The target is a deaminase domain-containing protein from Aquimarina.

Target sequence: MQRVSTRSDIYEQSKIFPKERLKEFKKSFGKRNLASIKGNVGNKKYSGKIRRSGDEFEGNPIFDTYKVDKQGNIDVDGAWSREWDTEYVMLSEIAQSKGAVKGGVYPKVKGEIIISSELPYCVSCQGVIQDFSDMFPNLDVILIDGLR

Starting minibinder: MSKEEYFRKLDEIQALAEEILDRMGGYVSEQNRQDFRTYMRLALEAGNFSPEEMEEDKNFLRDFIRKAPNISDSEIEGFVDRFVEIVQ

Structure prediction before any mutation:
Amino acid sequence: MQRVSTRSDIYEQSKIFPKERLKEFKKSFGKRNLASIKGNVGNKKYSGKIRRSGDEFEGNPIFDTYKVDKQGNIDVDGAWSREWDTEYVMLSEIAQSKGAVKGGVYPKVKGEIIISSELPYCVSCQGVIQDFSDMFPNLDVILIDGLR
Amino acid sequence: MSKEEYFRKLDEIQALAEEILDRMGGYVSEQNRQDFRTYMRLALEAGNFSPEEMEEDKNFLRDFIRKAPNISDSEIEGFVDRFVEIVQ
């Protein structure tokens, strides 16, 4: 189940690797997103350590993505594939670690994670997050993006 | 810092960011506006700057604002001073 962050969630996120987050953001200013996952999925723990965009998911696709431009328009000129988005890669890796395949549902996987992104989630990543949450219905998912 | 203080300072740093972006006008793209807003929030969250870290981030801010040639050095230093007051 997907849940929008509270002020308490935002405040707690602000304390996770804050100097490292600033340092990494400055290195890629305007070029690469920074994202993180903190919490647990079953027995596996995730620290919230920053991950930069640009990695490719290794394996058979588990989630679908869309071509999306800067304005959120799907499949128009200037749109690009979002399979290198950090959220897509991280969520695909988590699903892979649980042996998941496209279309599967795994209610025995439990836990709670906070997914954080410095950029707003695009429509493709919102779809991936929804599919991930549907795949793991007993995993609580909290989203933080573009803090205002 | 406390949760209440965090959100108060977040409001302050976001207001400063918007003031800077408004002053820079068309010399900064919409993408760079979003990146700058994020930078300012992350700088606040980093906190506990050493003198060396603070000087590095002051220079980062100066370099960003200097993208707009219409902003004088005196004005830039005013923004930098307010940045320091909020984040330290």

Every structure and change in binding described here is a computed prediction, not a measurement.

## Step 1: Arg41 and Phe60

The binder gets serine in place of Arg41, which forms a salt bridge with target Glu118, and leucine in place of Phe60, which rests on target Lys26 and Phe29. Predicted binding is essentially unchanged, so the starting design remains the current lead. The bridge and the Phe29 contact disappear, suggesting that neither is essential in this design.

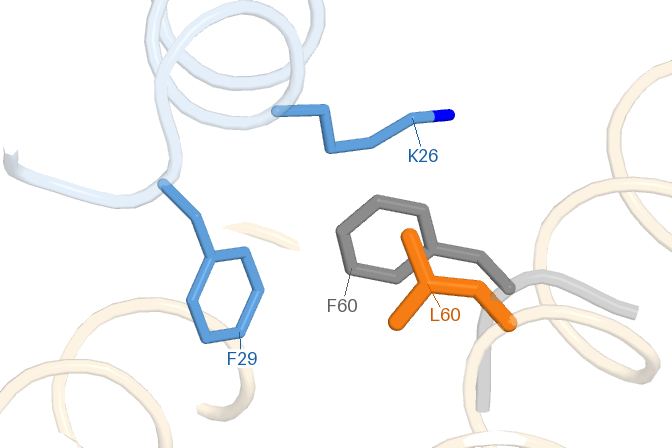
Leucine in place of Phe60 near target Lys26 and Phe29, with the old side chain gray, the new one orange and target residues blue. Only one of the repeated predictions is pictured each time, with dashes for its possible hydrogen bonds; the text follows the consensus of the predictions, so the two can differ.

## Step 2: Leu10 and Gln14

Histidine goes in place of Leu10, which has no steady target contact, and glutamate in place of Gln14, which touches target Arg148. Predicted binding is weaker. His10 only grazes target Arg7, Glu14 finds no partner, and binder Arg41 loses its salt bridge, so the pair may unsettle nearby contacts.

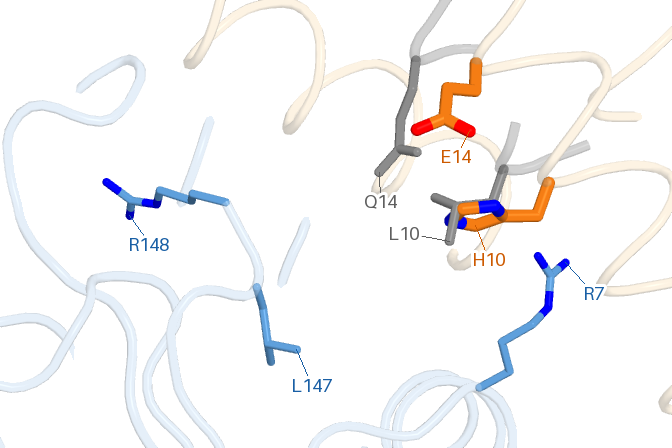
Histidine in place of Leu10 and glutamate in place of Gln14, with target Arg7, Leu147 and Arg148.

## Step 3: Asn32 and Glu56

This step puts leucine in place of Asn32, which brushes target Phe29, and aspartate in place of Glu56, which pairs with target Lys26. Predicted binding is greatly improved, and this becomes the current lead.

Leu32 lies against the Phe29 ring, Asp56 gives up the salt bridge, and binder Thr38 and Arg41 gain hydrogen bonds to the backbone of target Glu118. Covering a greasy ring and satisfying backbone groups could both help, but neither substitution can be credited alone.

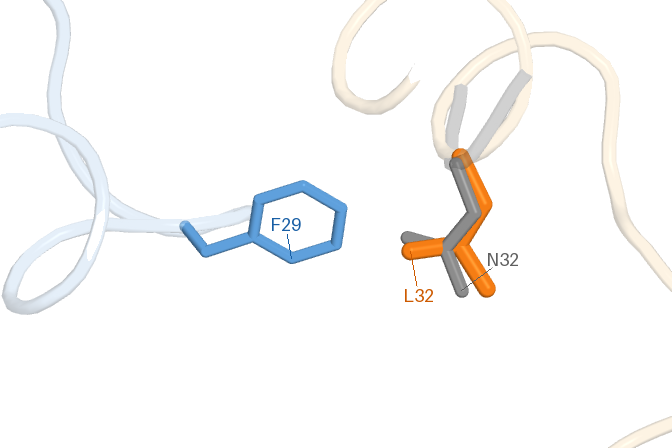
Leucine in place of Asn32, beside target Phe29.

## Step 4: Lys3 and Tyr39

Binder Lys3 hydrogen-bonds to target Ser8, while binder Tyr39 nestles among target Leu22, Phe25, Lys26 and Phe29. With arginine in place of Lys3 and phenylalanine in place of Tyr39, predicted binding is much weaker. Arg3 trades the Ser8 bond for salt bridges to target Asp9 and Glu12, and Phe39 loses Phe29. The new charge pairs apparently cannot offset the losses.

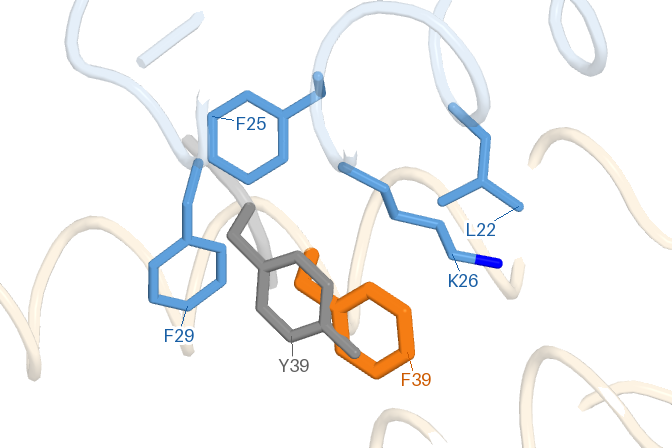
Phenylalanine in place of Tyr39, among target Leu22, Phe25, Lys26 and Phe29.

## Step 5: Phe36 and Thr38

Next come methionine in place of Phe36, which skims target Phe29, and valine in place of Thr38, which contacts target Phe25 and bonds to the Glu118 backbone. Predicted binding stays about level, and neither is kept. Met36 remains peripheral, while Val38 preserves the packing without the hydrogen bond, suggesting that the hydroxyl is dispensable.

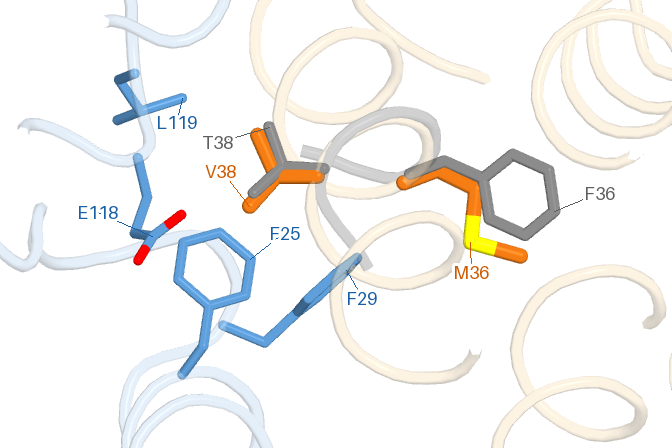
Methionine in place of Phe36 and valine in place of Thr38, with target Phe25, Phe29 and Glu118.

## Step 6: Lys3 and Thr38

Arginine in place of Lys3, the partner of target Ser8 and Tyr11, now accompanies glycine in place of Thr38, which sits on target Phe25 and Glu118. The pair is predicted to impair binding severely. The Ser8 bond vanishes, and Gly38 hardly reaches the target. Glycine may loosen the helix, though Arg3 is also suspect, having appeared in two large setbacks.

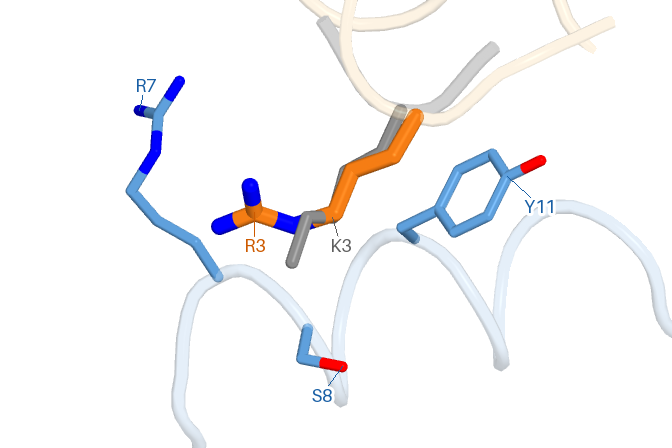
Arginine in place of Lys3, near target Arg7, Ser8 and Tyr11.

## Step 7: Gln14 and Arg41

The binder takes aspartate in place of Gln14, now only grazing target Arg148, and asparagine in place of Arg41, which holds both the side chain and backbone of target Glu118. Predicted binding is sharply reduced. No reliable bound arrangement emerges, so contacts cannot explain why.

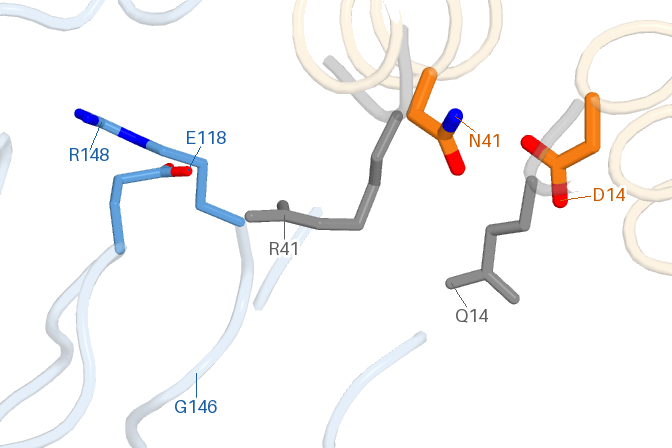
Aspartate in place of Gln14 and asparagine in place of Arg41, with target Glu118, Gly146 and Arg148.

## Step 8: Asp35 and Thr38

Serine goes in place of Asp35, which touches target Phe29 and bonds to the Gly30 backbone, and alanine in place of Thr38, which meets target Phe25 and Glu118. Predicted binding is stronger, and both substitutions join the current lead.

Ser35 retains the old contacts and adds Phe25. Ala38 keeps the packing without the hydrogen bond, and binder Gln14 gains a bond to the backbone of target Arg148. Smaller side chains, with less charge beside the aromatic rings, may let the helix settle more snugly.

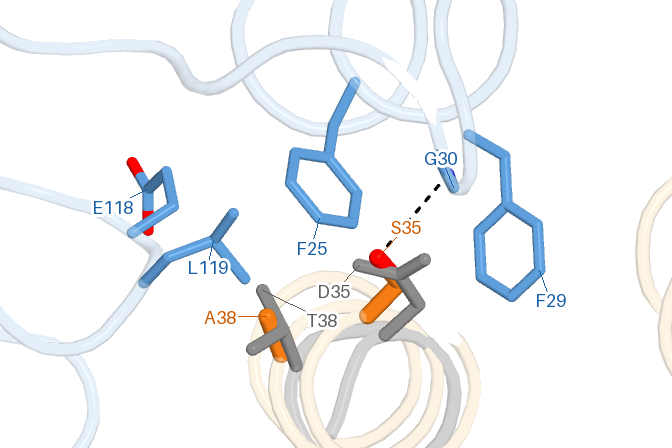
Serine in place of Asp35 and alanine in place of Thr38, with target Phe25, Phe29, Gly30 and Glu118.

## Step 9: Tyr6 and Ser35

Binder Tyr6 leans on target Tyr11 and Ser14, and binder Ser35 meets target Phe25, Phe29 and Gly30. Phenylalanine in place of Tyr6 and methionine in place of Ser35 leave predicted binding about the same, so the current lead stands. Phe6 keeps both contacts. Met35 reaches target Leu119 but lacks the Gly30 hydrogen bond, perhaps an even trade.

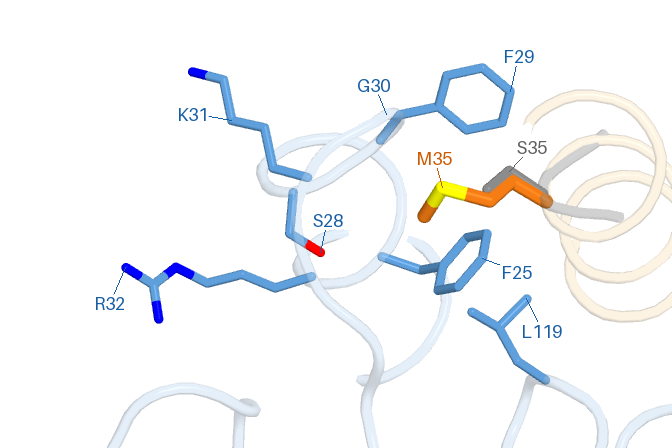
Methionine in place of Ser35, near target Phe25, Phe29, Gly30 and Leu119.

## Step 10: Tyr6 and Ser35 again

From those same contacts, phenylalanine in place of Tyr6 is paired with tyrosine in place of Ser35. Predicted binding is again little changed, and neither is adopted. Tyr35 extends to target Lys31, Arg32 and Leu119, bonding to the backbone of Arg32 instead of Gly30. A wider footprint need not mean stronger predicted binding.

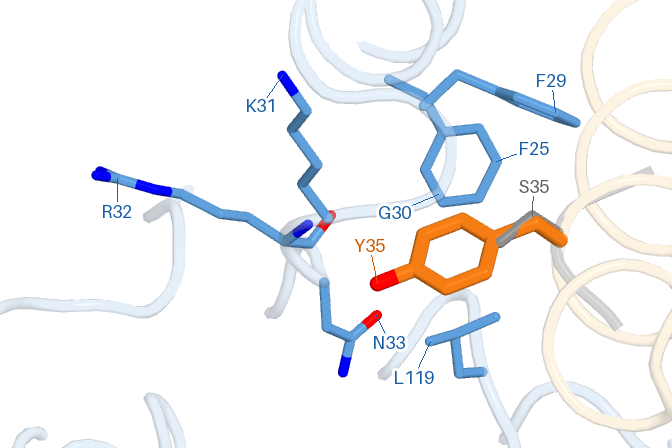
Tyrosine in place of Ser35, near target Phe25, Phe29, Lys31 and Arg32.

## Step 11: Arg41 and Phe60

Here tryptophan goes in place of Arg41, the partner of target Glu118, and leucine in place of Phe60, which covers target Lys26 and Phe29. The result is expected to be a weaker binder. Leu60 keeps both contacts, while Trp41 lies against Glu118 without bonding to it. Arginine may matter more than in step 1, when it lacked the backbone hydrogen bond.

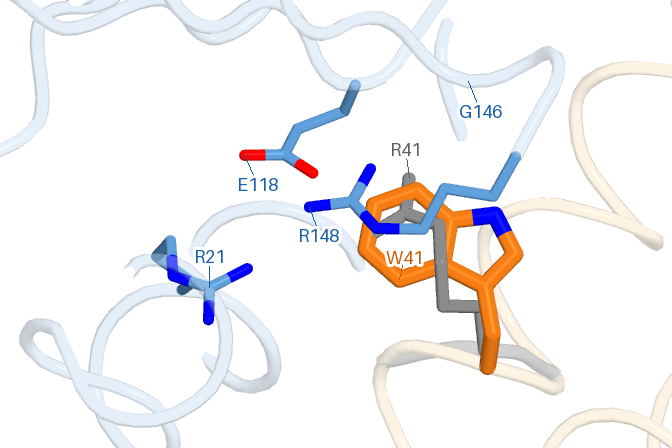
Tryptophan in place of Arg41, with target Arg21, Glu118, Gly146 and Arg148.

## Step 12: Leu32 and Tyr39

Asparagine in place of Leu32 and phenylalanine in place of Tyr39 alter two binder residues that touch target Phe29. Predicted binding hardly moves, and the current lead stays. Asn32 makes only glancing contact and Phe39 holds just target Leu22 and Lys26, but binder Phe36 now meets Phe29, possibly compensating. This tolerance casts further suspicion on Arg3 in step 4, and cautions against crediting Leu32 alone in step 3.

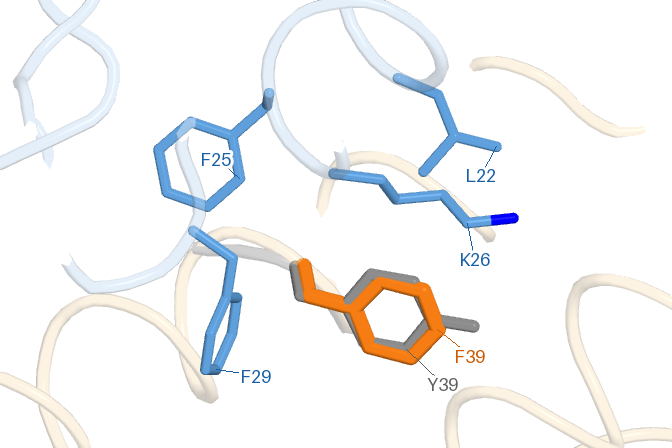
Phenylalanine in place of Tyr39, beside target Leu22, Phe25, Lys26 and Phe29.

## Step 13: Gln31 and Phe36

The substitutions are asparagine in place of Gln31, which bonds to the backbone of target Gly30, and leucine in place of Phe36, at the fringe of target Phe29. Predicted binding is effectively unchanged, and neither carries forward. Both new residues reproduce the old contacts, which probably explains the tolerance.

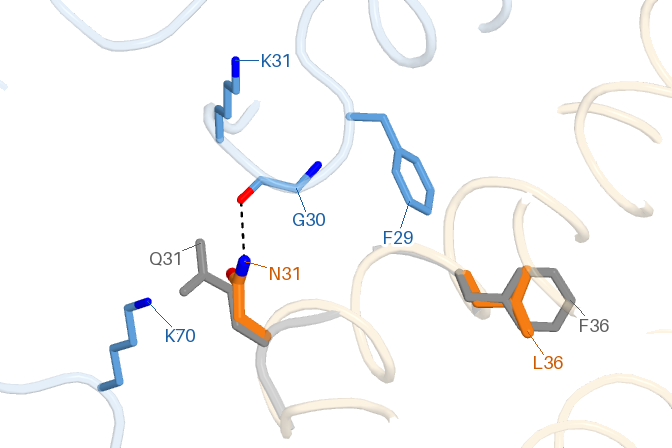
Asparagine in place of Gln31 and leucine in place of Phe36, near target Phe29 and Gly30.

## Step 14: Tyr6 and Leu42

Isoleucine goes in place of Tyr6, which touches target Tyr11 and Ser14, and lysine in place of Leu42, which sits among target Arg21, Leu22, Phe25 and Glu118. Predicted binding is far weaker. Ile6 loses Ser14, and Lys42 packs only against Phe25 while bringing its positive charge near Arg21. Repulsion and lost hydrophobic contact are plausible causes.

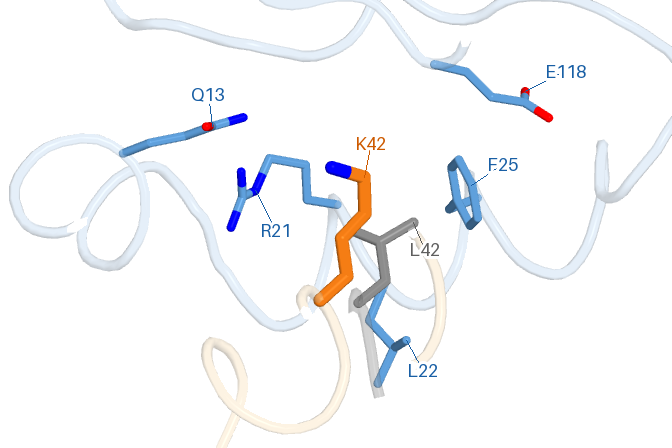
Lysine in place of Leu42, among target Arg21, Leu22, Phe25 and Glu118.

## Step 15: Phe7 and Ala46

Binder Phe7 spans target Arg7, Ile10 and Tyr11, and binder Ala46 faces target Lys19 and Leu22. Glutamine in place of Phe7 with tyrosine in place of Ala46 is predicted to impair binding greatly. Tyr46 adds target Lys23, but Gln7 has no lasting contact, and binder Met1 and Lys3 lose their hold on Tyr11. The missing ring, the added bulk or both may dislodge the start of the first helix.

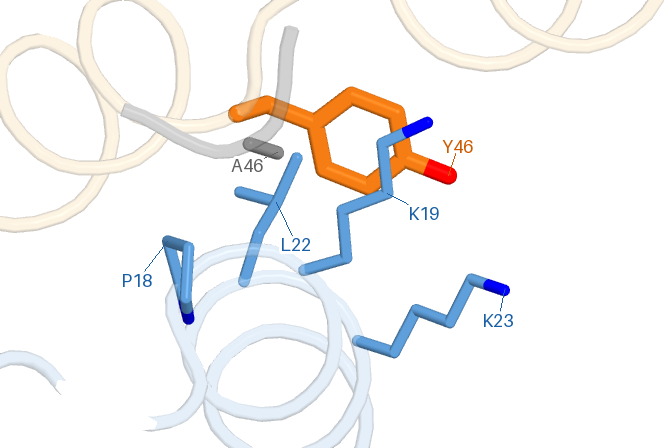
Tyrosine in place of Ala46, near target Pro18, Lys19, Leu22 and Lys23.

## Step 16: Tyr39 and Phe64

This step tries aspartate in place of Tyr39, set among target Leu22, Phe25, Lys26 and Phe29, and methionine in place of Phe64, another Phe29 neighbor. Predicted binding is greatly reduced. The modelled complex is too uncertain to interpret, though burying a charge in this mostly oily patch would probably be costly.

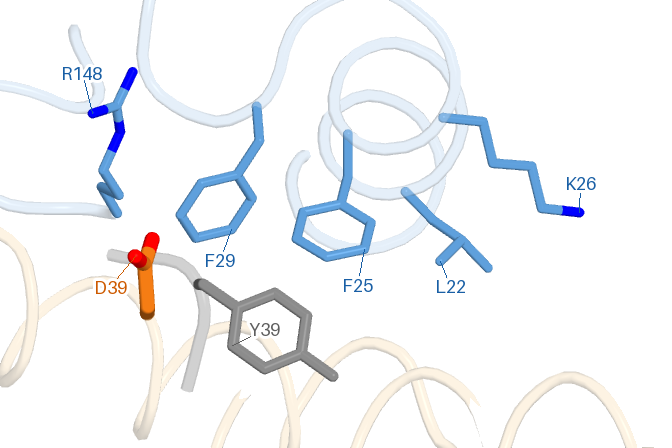
Aspartate in place of Tyr39, with target Leu22, Phe25, Lys26 and Phe29.

## Step 17: Met1 and Phe49

Two binder loop residues change: aspartate in place of Met1, whose backbone bonds to target Tyr11, and glutamate in place of Phe49, which touches target Leu22. Predicted binding is similar, leaving the current lead intact. Both contacts fade, but they may be minor, or offset by a new salt bridge between binder Glu4 and target Arg7.

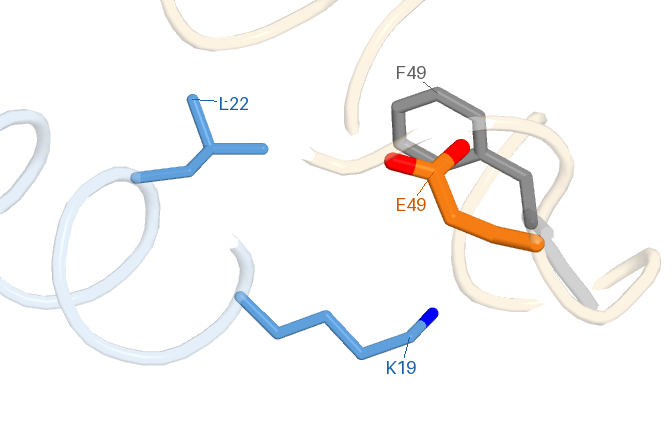
Glutamate in place of Phe49, near target Lys19 and Leu22.

## Step 18: Phe7 and Arg41

The binder receives tyrosine in place of Phe7, which covers target Arg7, Ile10 and Tyr11, and lysine in place of Arg41, which grips target Glu118. Predicted binding is reduced. Tyr7 bonds to the Arg7 backbone but leaves Ile10 and Tyr11, while Lys41 loses Glu118 and stays near the like-charged target Arg21. Even conservative substitutions, it seems, can spoil a specific fit.

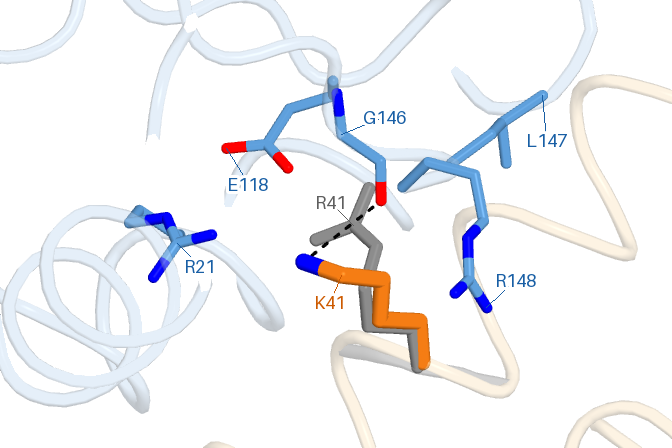
Lysine in place of Arg41, with target Arg21, Glu118, Gly146 and Arg148.

## What the target wants

The best design combines steps 3 and 8: leucine in place of Asn32, serine in place of Asp35, alanine in place of Thr38 and aspartate in place of Glu56. It is expected to be a much stronger binder than the starting design.

Final sequence: MSKEEYFRKLDEIQALAEEILDRMGGYVSEQLRQSFRAYMRLALEAGNFSPEEMEDDKNFLRDFIRKAPNISDSEIEGFVDRFVEIVQ

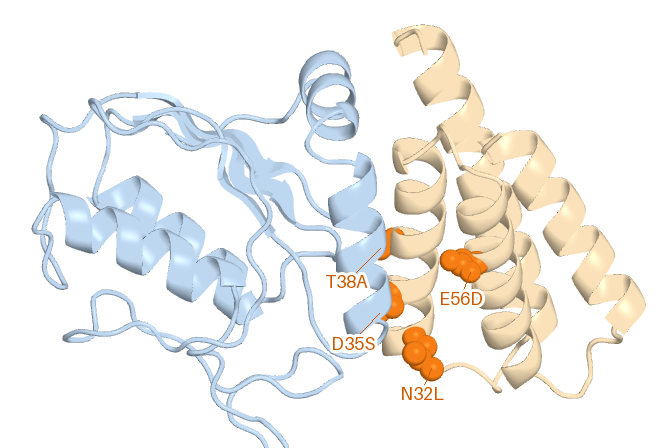
The final complex, with the target pale blue, the binder pale orange and side chains that differ from the start as orange spheres.

The predictions favor hydrophobic cover for target Leu22, Phe25 and Phe29, centered on leucine at binder position 42 and an aromatic ring at 39, with Leu32, Phe60 and Phe64 around them. Small, uncharged residues suit binder positions 35 and 38, and extra bulk at 35 brings no gain. On the binder's first helix, Lys3 and rings at 6 and 7 hold the patch around target Tyr11. Binder Arg41 is the preferred partner for target Glu118, while binder Glu53 and Asp57 pair with target Lys19 and Lys26. Binder positions 1, 31, 36 and 49 look more forgiving.

Because the substitutions come in pairs, individual blame is uncertain. Still, the predictions favor binders that avoid charge at 39 and 42, acids at 14, arginine at 3, glycine at 38, added polarity at 7 and bulk at 46.